Fitting an antibody to a helix and a strand on an integron cassette protein

A surface that mixes charged side chains, hydrophobic groups and exposed backbone is a demanding one to bind, because a partner must cover the nonpolar parts while compensating each polar group for the water it loses. The integron cassette protein VCH-CASS1 chain domain-containing protein from Paenibacillus presented such a surface to an antibody Fv. All structures and binding effects described here were computed rather than measured, and may be mistaken.

Target sequence: MIVLTNSDQMREYLRGVLARAGHHAQNVEACIMALFGGVIAYKDKGTHLEVKEHDGDMKNVLRAQIKGKRYAFTYNHDGQCIEMREDSTRGSVKVSFDDNWTLSRIRTLFASL

Starting Fv: VH: QVQLQESGPGLVKPSETLSLTCTVSGFPVSDYEHHWVRQAPGKGLEWLGVIDKDEITLYNTPFTSRLTISVDTSKNQFSLKLSSVTAADTAVYYCARDPALYIDHWGQGTLVTVSS VL: EIVLTQSPDFQSVTPKEKVTITCRASQSAGRLLHWYQQKPDQSPKLLIKHISEQYSGIPSRFSGSGSGTDFTLTINSLEAEDAATYYCQQLNKVPYTFGQGTKLEIK

Numbering is sequential along each chain. HC and LC mark the antibody's heavy and light chains, and residues without a prefix belong to the target. Each mutant was built on and compared with the reference, the best design up to that point, beginning with the starting Fv.

The first mutant was HC H34->W/LC V94->P. HC H34 had no stable contact with the target, while LC V94 rested against N100. When binding was assessed, the mutant was predicted to bind far less strongly than the reference. It could not be placed reliably on the target. A bulky tryptophan or a rigid proline may have distorted its loop.

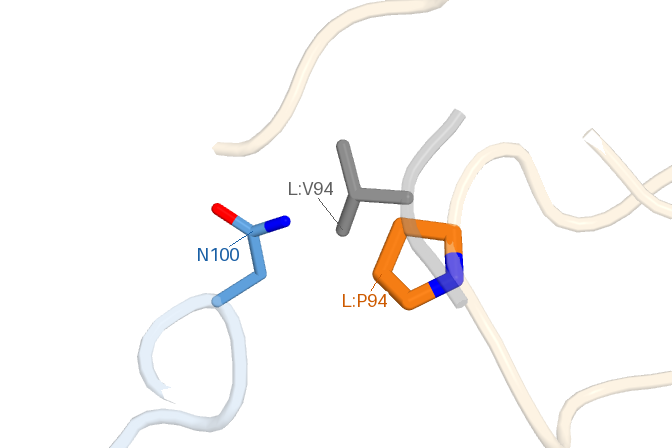
LC V94->P beside N100, with the old side chain in gray, the new one in orange and the target in blue. The close-ups each come from a single predicted structure, whose polar contacts are dashed; some don't hold up in repeat predictions, and the text doesn't count them.

In HC E33->M/LC N92->D, the glutamate had formed a salt bridge with R105, and the asparagine had hydrogen-bonded to S96 and, through its own backbone, to W101. Once these substitutions were introduced, the predicted interaction weakened greatly. No dependable binding geometry emerged. Methionine cannot pair with a positive charge, and aspartate lacks asparagine's side-chain hydrogen-bond donor, so either could have been responsible.

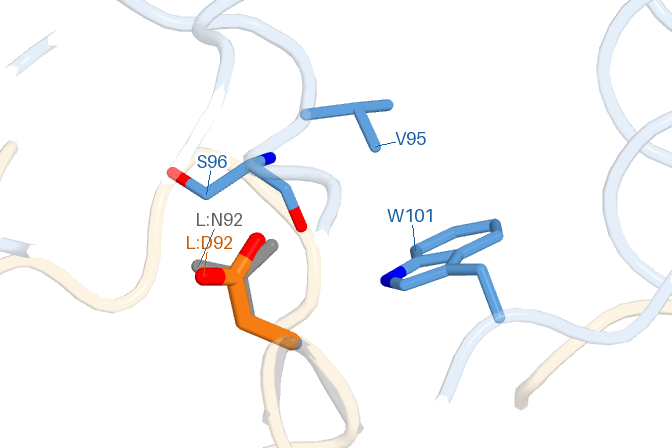
LC N92->D overlaid on the reference pose, with V95, S96 and W101.

HC L58->Q/LC R31->S replaced a leucine that grazed N100 and T102, and an arginine that paired backbone to backbone with K94 while holding a like charge near it. Modelled in complex, this mutant seemed a far stronger binder and became the reference. HC Q58 lay against N100 and hydrogen-bonded to its backbone. LC S31 kept the pairing and also bonded to the K94 backbone through its side chain. Relief of repulsion and the new bonds may both have helped.

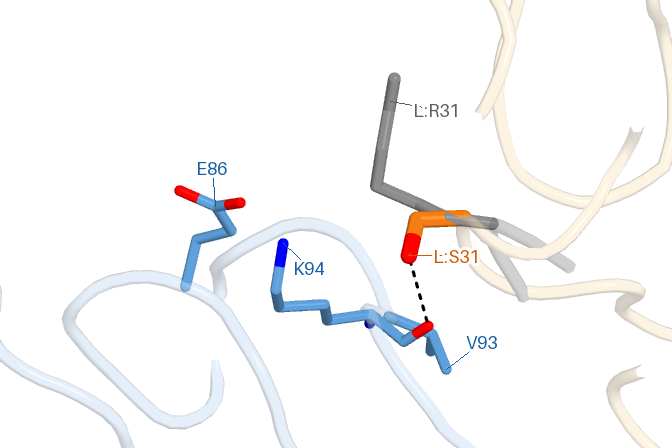
LC R31->S with E86, V93 and K94.

HC D98->T/LC G30->A changed an aspartate with no lasting target contact and a glycine that only brushed V93 and K94. By prediction, the mutant bound far less tightly than the reference. HC T98 also lacked steady contact, while LC A30 met V95 and the LC L91 backbone bonded to R105. However, LC L32 lost V95, and LC N92 lost contacts with S96. The added methyl group may have displaced its neighbors, or the aspartate may have supported its own loop.

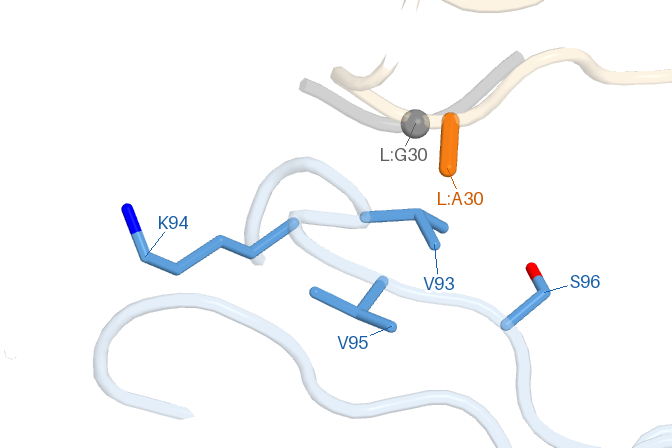
LC G30->A beside the strand from V93 to S96.

LC S31->G/LC Y96->R removed the serine bonded to the K94 backbone and a tyrosine hydrogen-bonded to R105. Its computed binding was much weaker than that of the reference. The complex could not be modelled with confidence. An arginine facing R105 would probably be repelled, and glycine may have loosened the loop alongside K94.

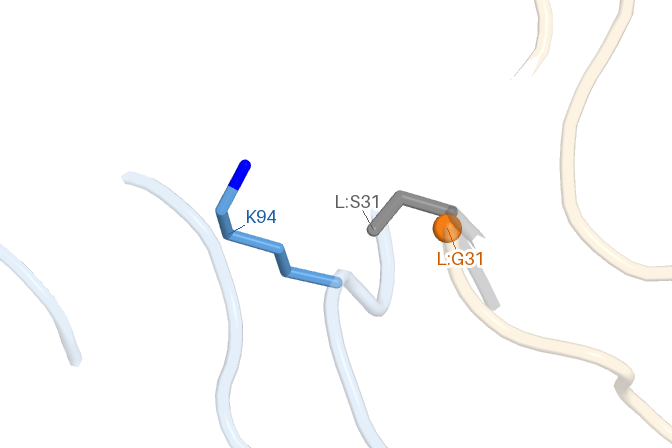
LC S31->G next to K94.

In HC A100->H/LC N92->D, the alanine had lightly touched T108 and S112, and the asparagine had bonded to S96 and W101. With this pair in place, the modelled interaction weakened sharply, and no trustworthy pose was found. Histidine may have crowded the helix. A repeated poor result with LC N92->D cast suspicion on the aspartate, although it was not tested alone.

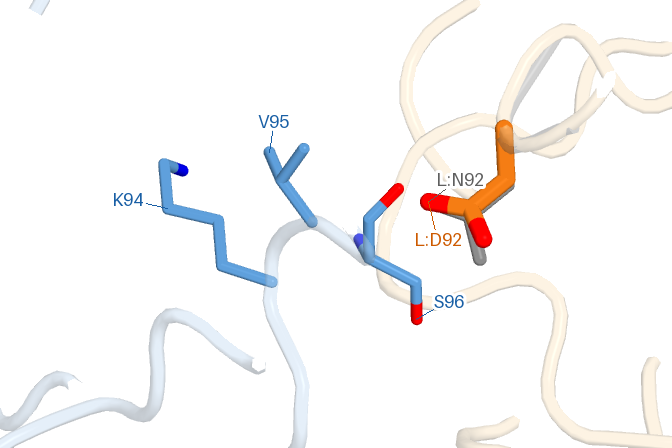
LC N92->D superimposed on the reference pose, near K94, V95 and S96.

HC K53->Q/LC S31->D exchanged a lysine hydrogen-bonded to T108 and the serine that engaged K94. In the model, the mutant appeared a weaker binder. HC Q53 bonded to S104 instead. LC D31 retained the backbone pairing and formed a salt bridge with K94, but lost the serine's additional bond. An exposed salt bridge often yields little net energy, and this one apparently did not repay what was given up.

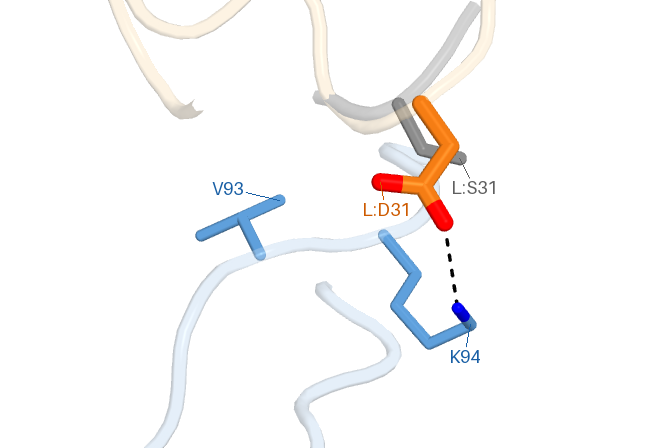
LC S31->D with V93 and K94.

In HC D52->I/LC L32->N, the aspartate had hydrogen-bonded to T102 and touched S104, while the leucine had covered V95 and W101. This mutant was expected to bind far less tightly than the reference. Its placement on the target was uncertain. The likely difficulty was a double mismatch, with a hydrocarbon facing hydroxyl groups and an amide facing a hydrophobic patch.

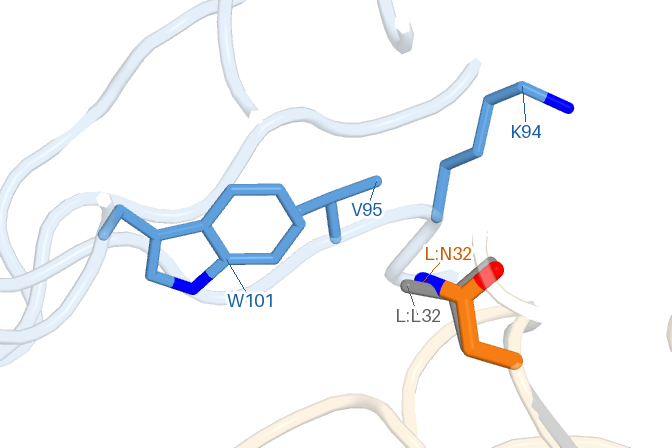
LC L32->N overlaid on the reference pose, with K94, V95 and W101.

LC S28->Q/LC K93->T altered a serine just within reach of V93 and a lysine that lay against S96 and bonded to the G79 backbone. On assessment, the mutant was predicted to bind more strongly, and it became the reference. LC Q28 settled against V93, LC T93 only skimmed S96, and the LC L91 backbone gained a bond to R105. Glutamine's reach may have helped, as may the removal of a positive charge near a basic site.

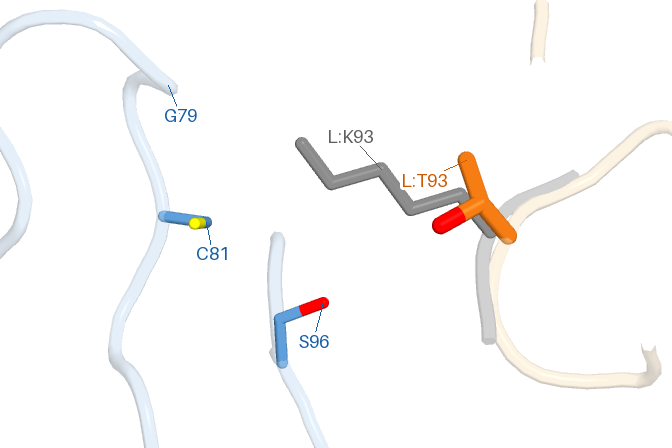
LC K93->T with G79, C81 and S96.

In LC N92->Q/LC Y96->F, the asparagine had bonded to S96 and W101, and the tyrosine had both bonded to and leaned on R105. Once the pair was introduced, the predicted interaction strengthened, and the mutant became the reference. LC Q92 lay against S96, keeping only the bond to its backbone, and LC F96 stayed against R105. That arginine lost its bond to LC L91 but gained one to HC Q58, while HC D52 gained one to S104. The tyrosine hydroxyl was perhaps dispensable because R105 found another partner.

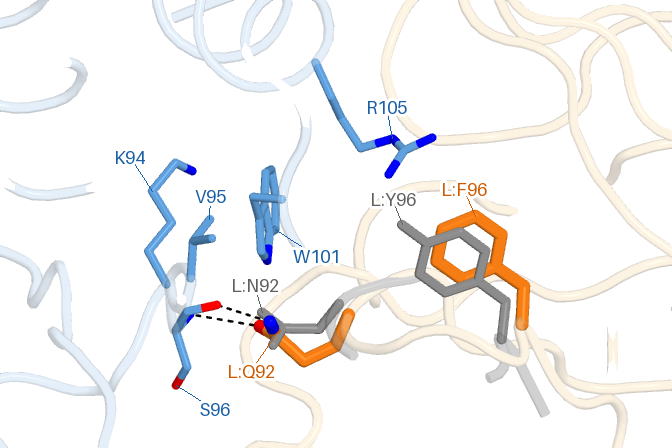
LC N92->Q/LC Y96->F with K94, V95, S96, W101 and R105.

HC E33->Y/LC G30->W put aromatic rings in place of the glutamate paired with R105 and the glycine bordering V93 and K94. The modelled mutant seemed a far weaker binder. HC Y33 hydrogen-bonded to S104 and the R105 backbone, and LC W30 spread over V93, V95 and S96. Yet the salt bridge was gone, and HC D52 and HC I56 no longer fitted against T102. The new contacts were apparently worth less than those they displaced.

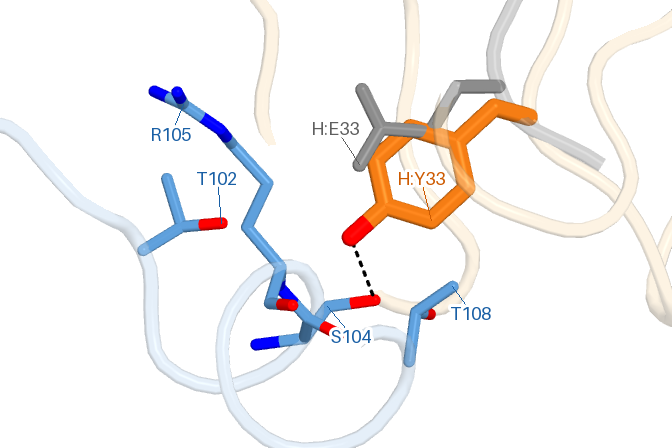
HC E33->Y with T102, S104, R105 and T108.

In HC D52->S/HC L101->V, the aspartate had bonded to T102 and S104, and the leucine had nestled among W101, R105 and L109. The calculation suggested that this mutant might well bind about as tightly as the reference, which was retained. HC S52 made only glancing contact and HC V101 no longer reached L109, but HC D54 gained hydrogen bonds to S104. This neighbor may have offset the losses.

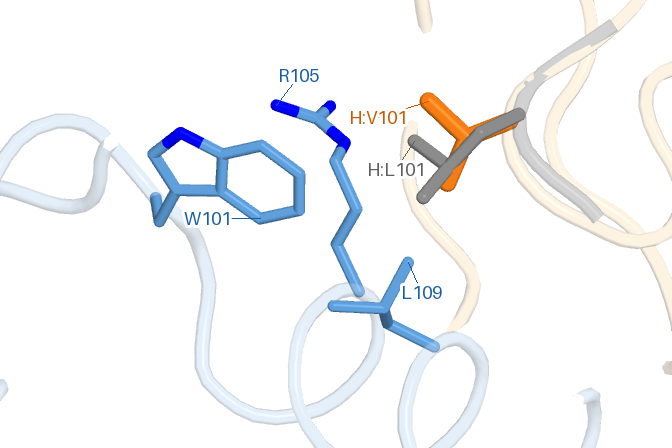
HC L101->V among W101, R105 and L109.

HC Q58->N/LC Q28->S shortened two glutamines, the first bonded to R105 and the N100 backbone, the second resting on V93. Its computed binding was weaker than that of the reference. HC N58 still reached R105 but lost the bond to N100, and LC S28 had no persistent contact. Side-chain length probably mattered at one or both positions.

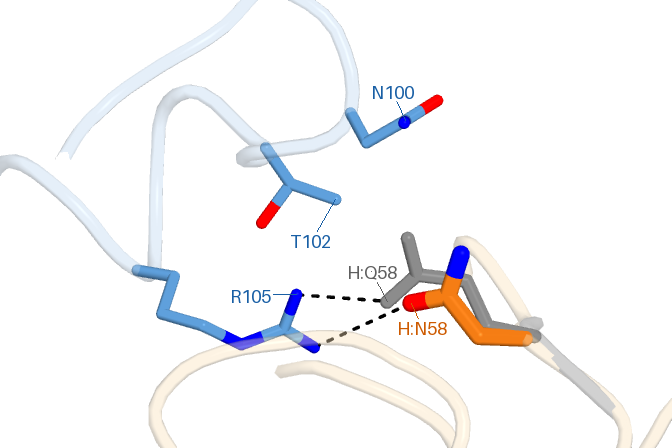
HC Q58->N with N100, T102 and R105.

HC Q58->I/LC V94->T replaced the same partner of N100 and R105, together with a valine that now just brushed R105. With these substitutions, the predicted interaction weakened greatly. The antibody shifted, bringing HC I58 against S88 and G91, and LC T94 to G91 and S92. HC E33 lost its salt bridge, and HC D52 lost contacts with T102 and S104. The glutamine's hydrogen bonds may have helped to hold the original orientation.

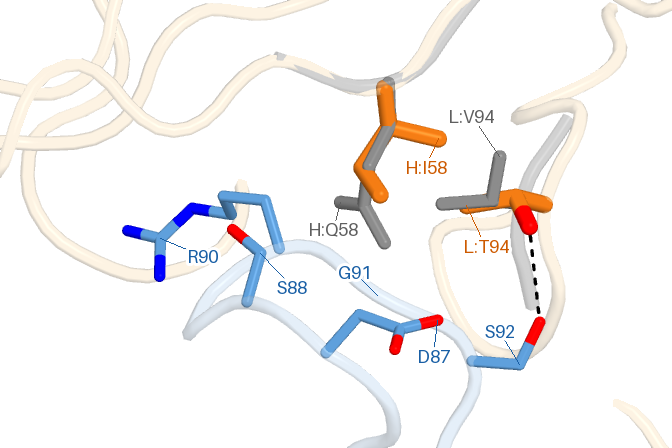
HC Q58->I/LC V94->T with D87, S88, R90, G91 and S92, the reference antibody overlaid on the mutant's pose.

LC S31->E/LC L32->E changed the serine bonded to K94 and the leucine covering V95 and W101. Modelled with the target, the mutant appeared a much weaker binder. No reliable arrangement was obtained. Any attraction to K94 was probably outweighed by the cost of pressing a carboxylate onto a hydrophobic patch.

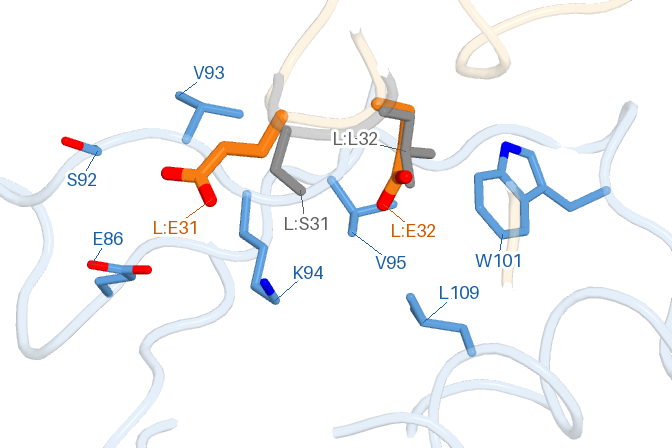
LC S31->E/LC L32->E with target residues including E86, K94, V95 and W101.

HC E33->D/LC Q92->S trimmed the glutamate paired with R105 and the glutamine bonded to the S96 backbone. This mutant was expected to bind far less tightly than the reference. HC D33 scarcely reached S104 and R105, and LC S92 offered only a backbone bond to W101. HC Q58 also lost R105, although HC D54 gained a salt bridge with R107. Keeping the charge and polarity seemed insufficient when the side chains were shorter.

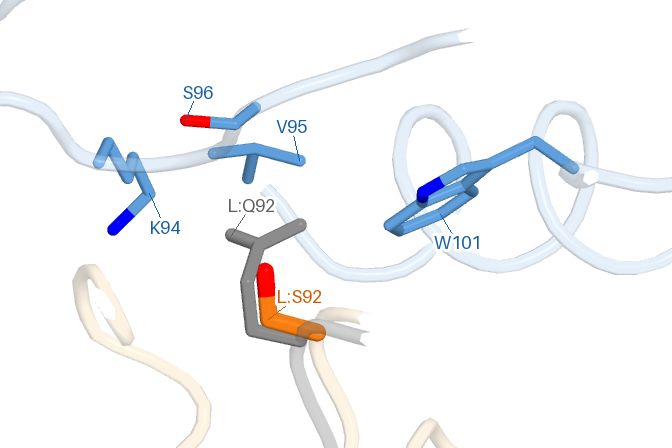
LC Q92->S with K94, V95, S96 and W101.

In HC E33->Y/LC L32->F, the glutamate had paired with R105 and the leucine had lain over V95 and W101. When assessed, the mutant was predicted to bind far less strongly than the reference. LC F32 kept both hydrophobic partners, and HC Y33 bonded to S104, T108 and the R105 backbone. As in the other HC E33->Y mutant, the R105 salt bridge and the packing around T102 were lost, making the tyrosine the likelier cause.

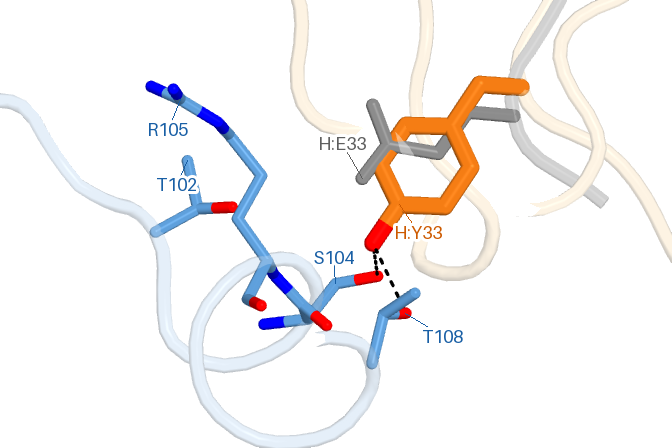
HC E33->Y beside T102, S104, R105 and T108.

The best design overall therefore carried HC L58->Q/LC S28->Q/LC R31->S/LC N92->Q/LC K93->T/LC Y96->F. It was predicted to bind far more strongly than the starting Fv, and its interface was modelled with confidence.

Final Fv: VH: QVQLQESGPGLVKPSETLSLTCTVSGFPVSDYEHHWVRQAPGKGLEWLGVIDKDEITQYNTPFTSRLTISVDTSKNQFSLKLSSVTAADTAVYYCARDPALYIDHWGQGTLVTVSS VL: EIVLTQSPDFQSVTPKEKVTITCRASQQAGSLLHWYQQKPDQSPKLLIKHISEQYSGIPSRFSGSGSGTDFTLTINSLEAEDAATYYCQQLQTVPFTFGQGTKLEIK

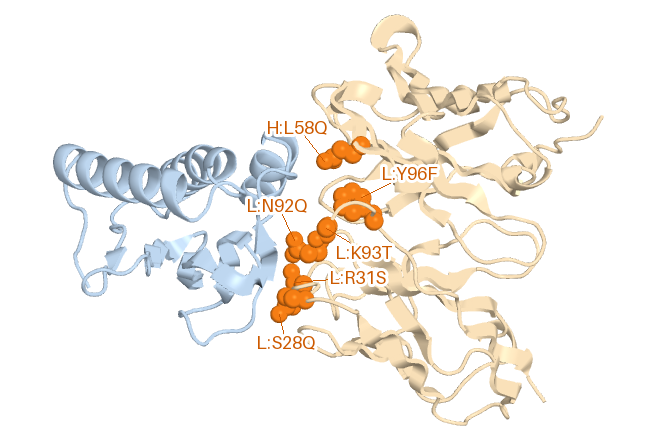
The whole final complex, with the target in pale blue, the antibody in pale orange and the side chains that differ from the start as orange spheres.

Because substitutions came in pairs, the preference at any single position remained an inference. Around the helix, the predictions favored surrounding R105 with a glutamate at HC 33, a phenylalanine at LC 96 and a glutamine at HC 58 long enough to reach the N100 backbone as well. HC L101 covered W101 and L109, while HC D52, HC K53 and HC I56 engaged T102, S104 and T108. Smaller residues were tolerated together at HC 52 and HC 101.

Along the strand, the predictions favored a small, neutral hydroxyl side chain at LC 31 for the K94 backbone, a hydrophobic leucine at LC 32 over V95 and W101, and glutamines at LC 28 and LC 92 to reach V93 and S96, accompanied by threonine at LC 93. They disfavored designs that gave up the R105 salt bridge, set arginine against K94 or R105, enlarged the glycine at LC 30, made LC 32 polar, or placed an acid at LC 31 or LC 92.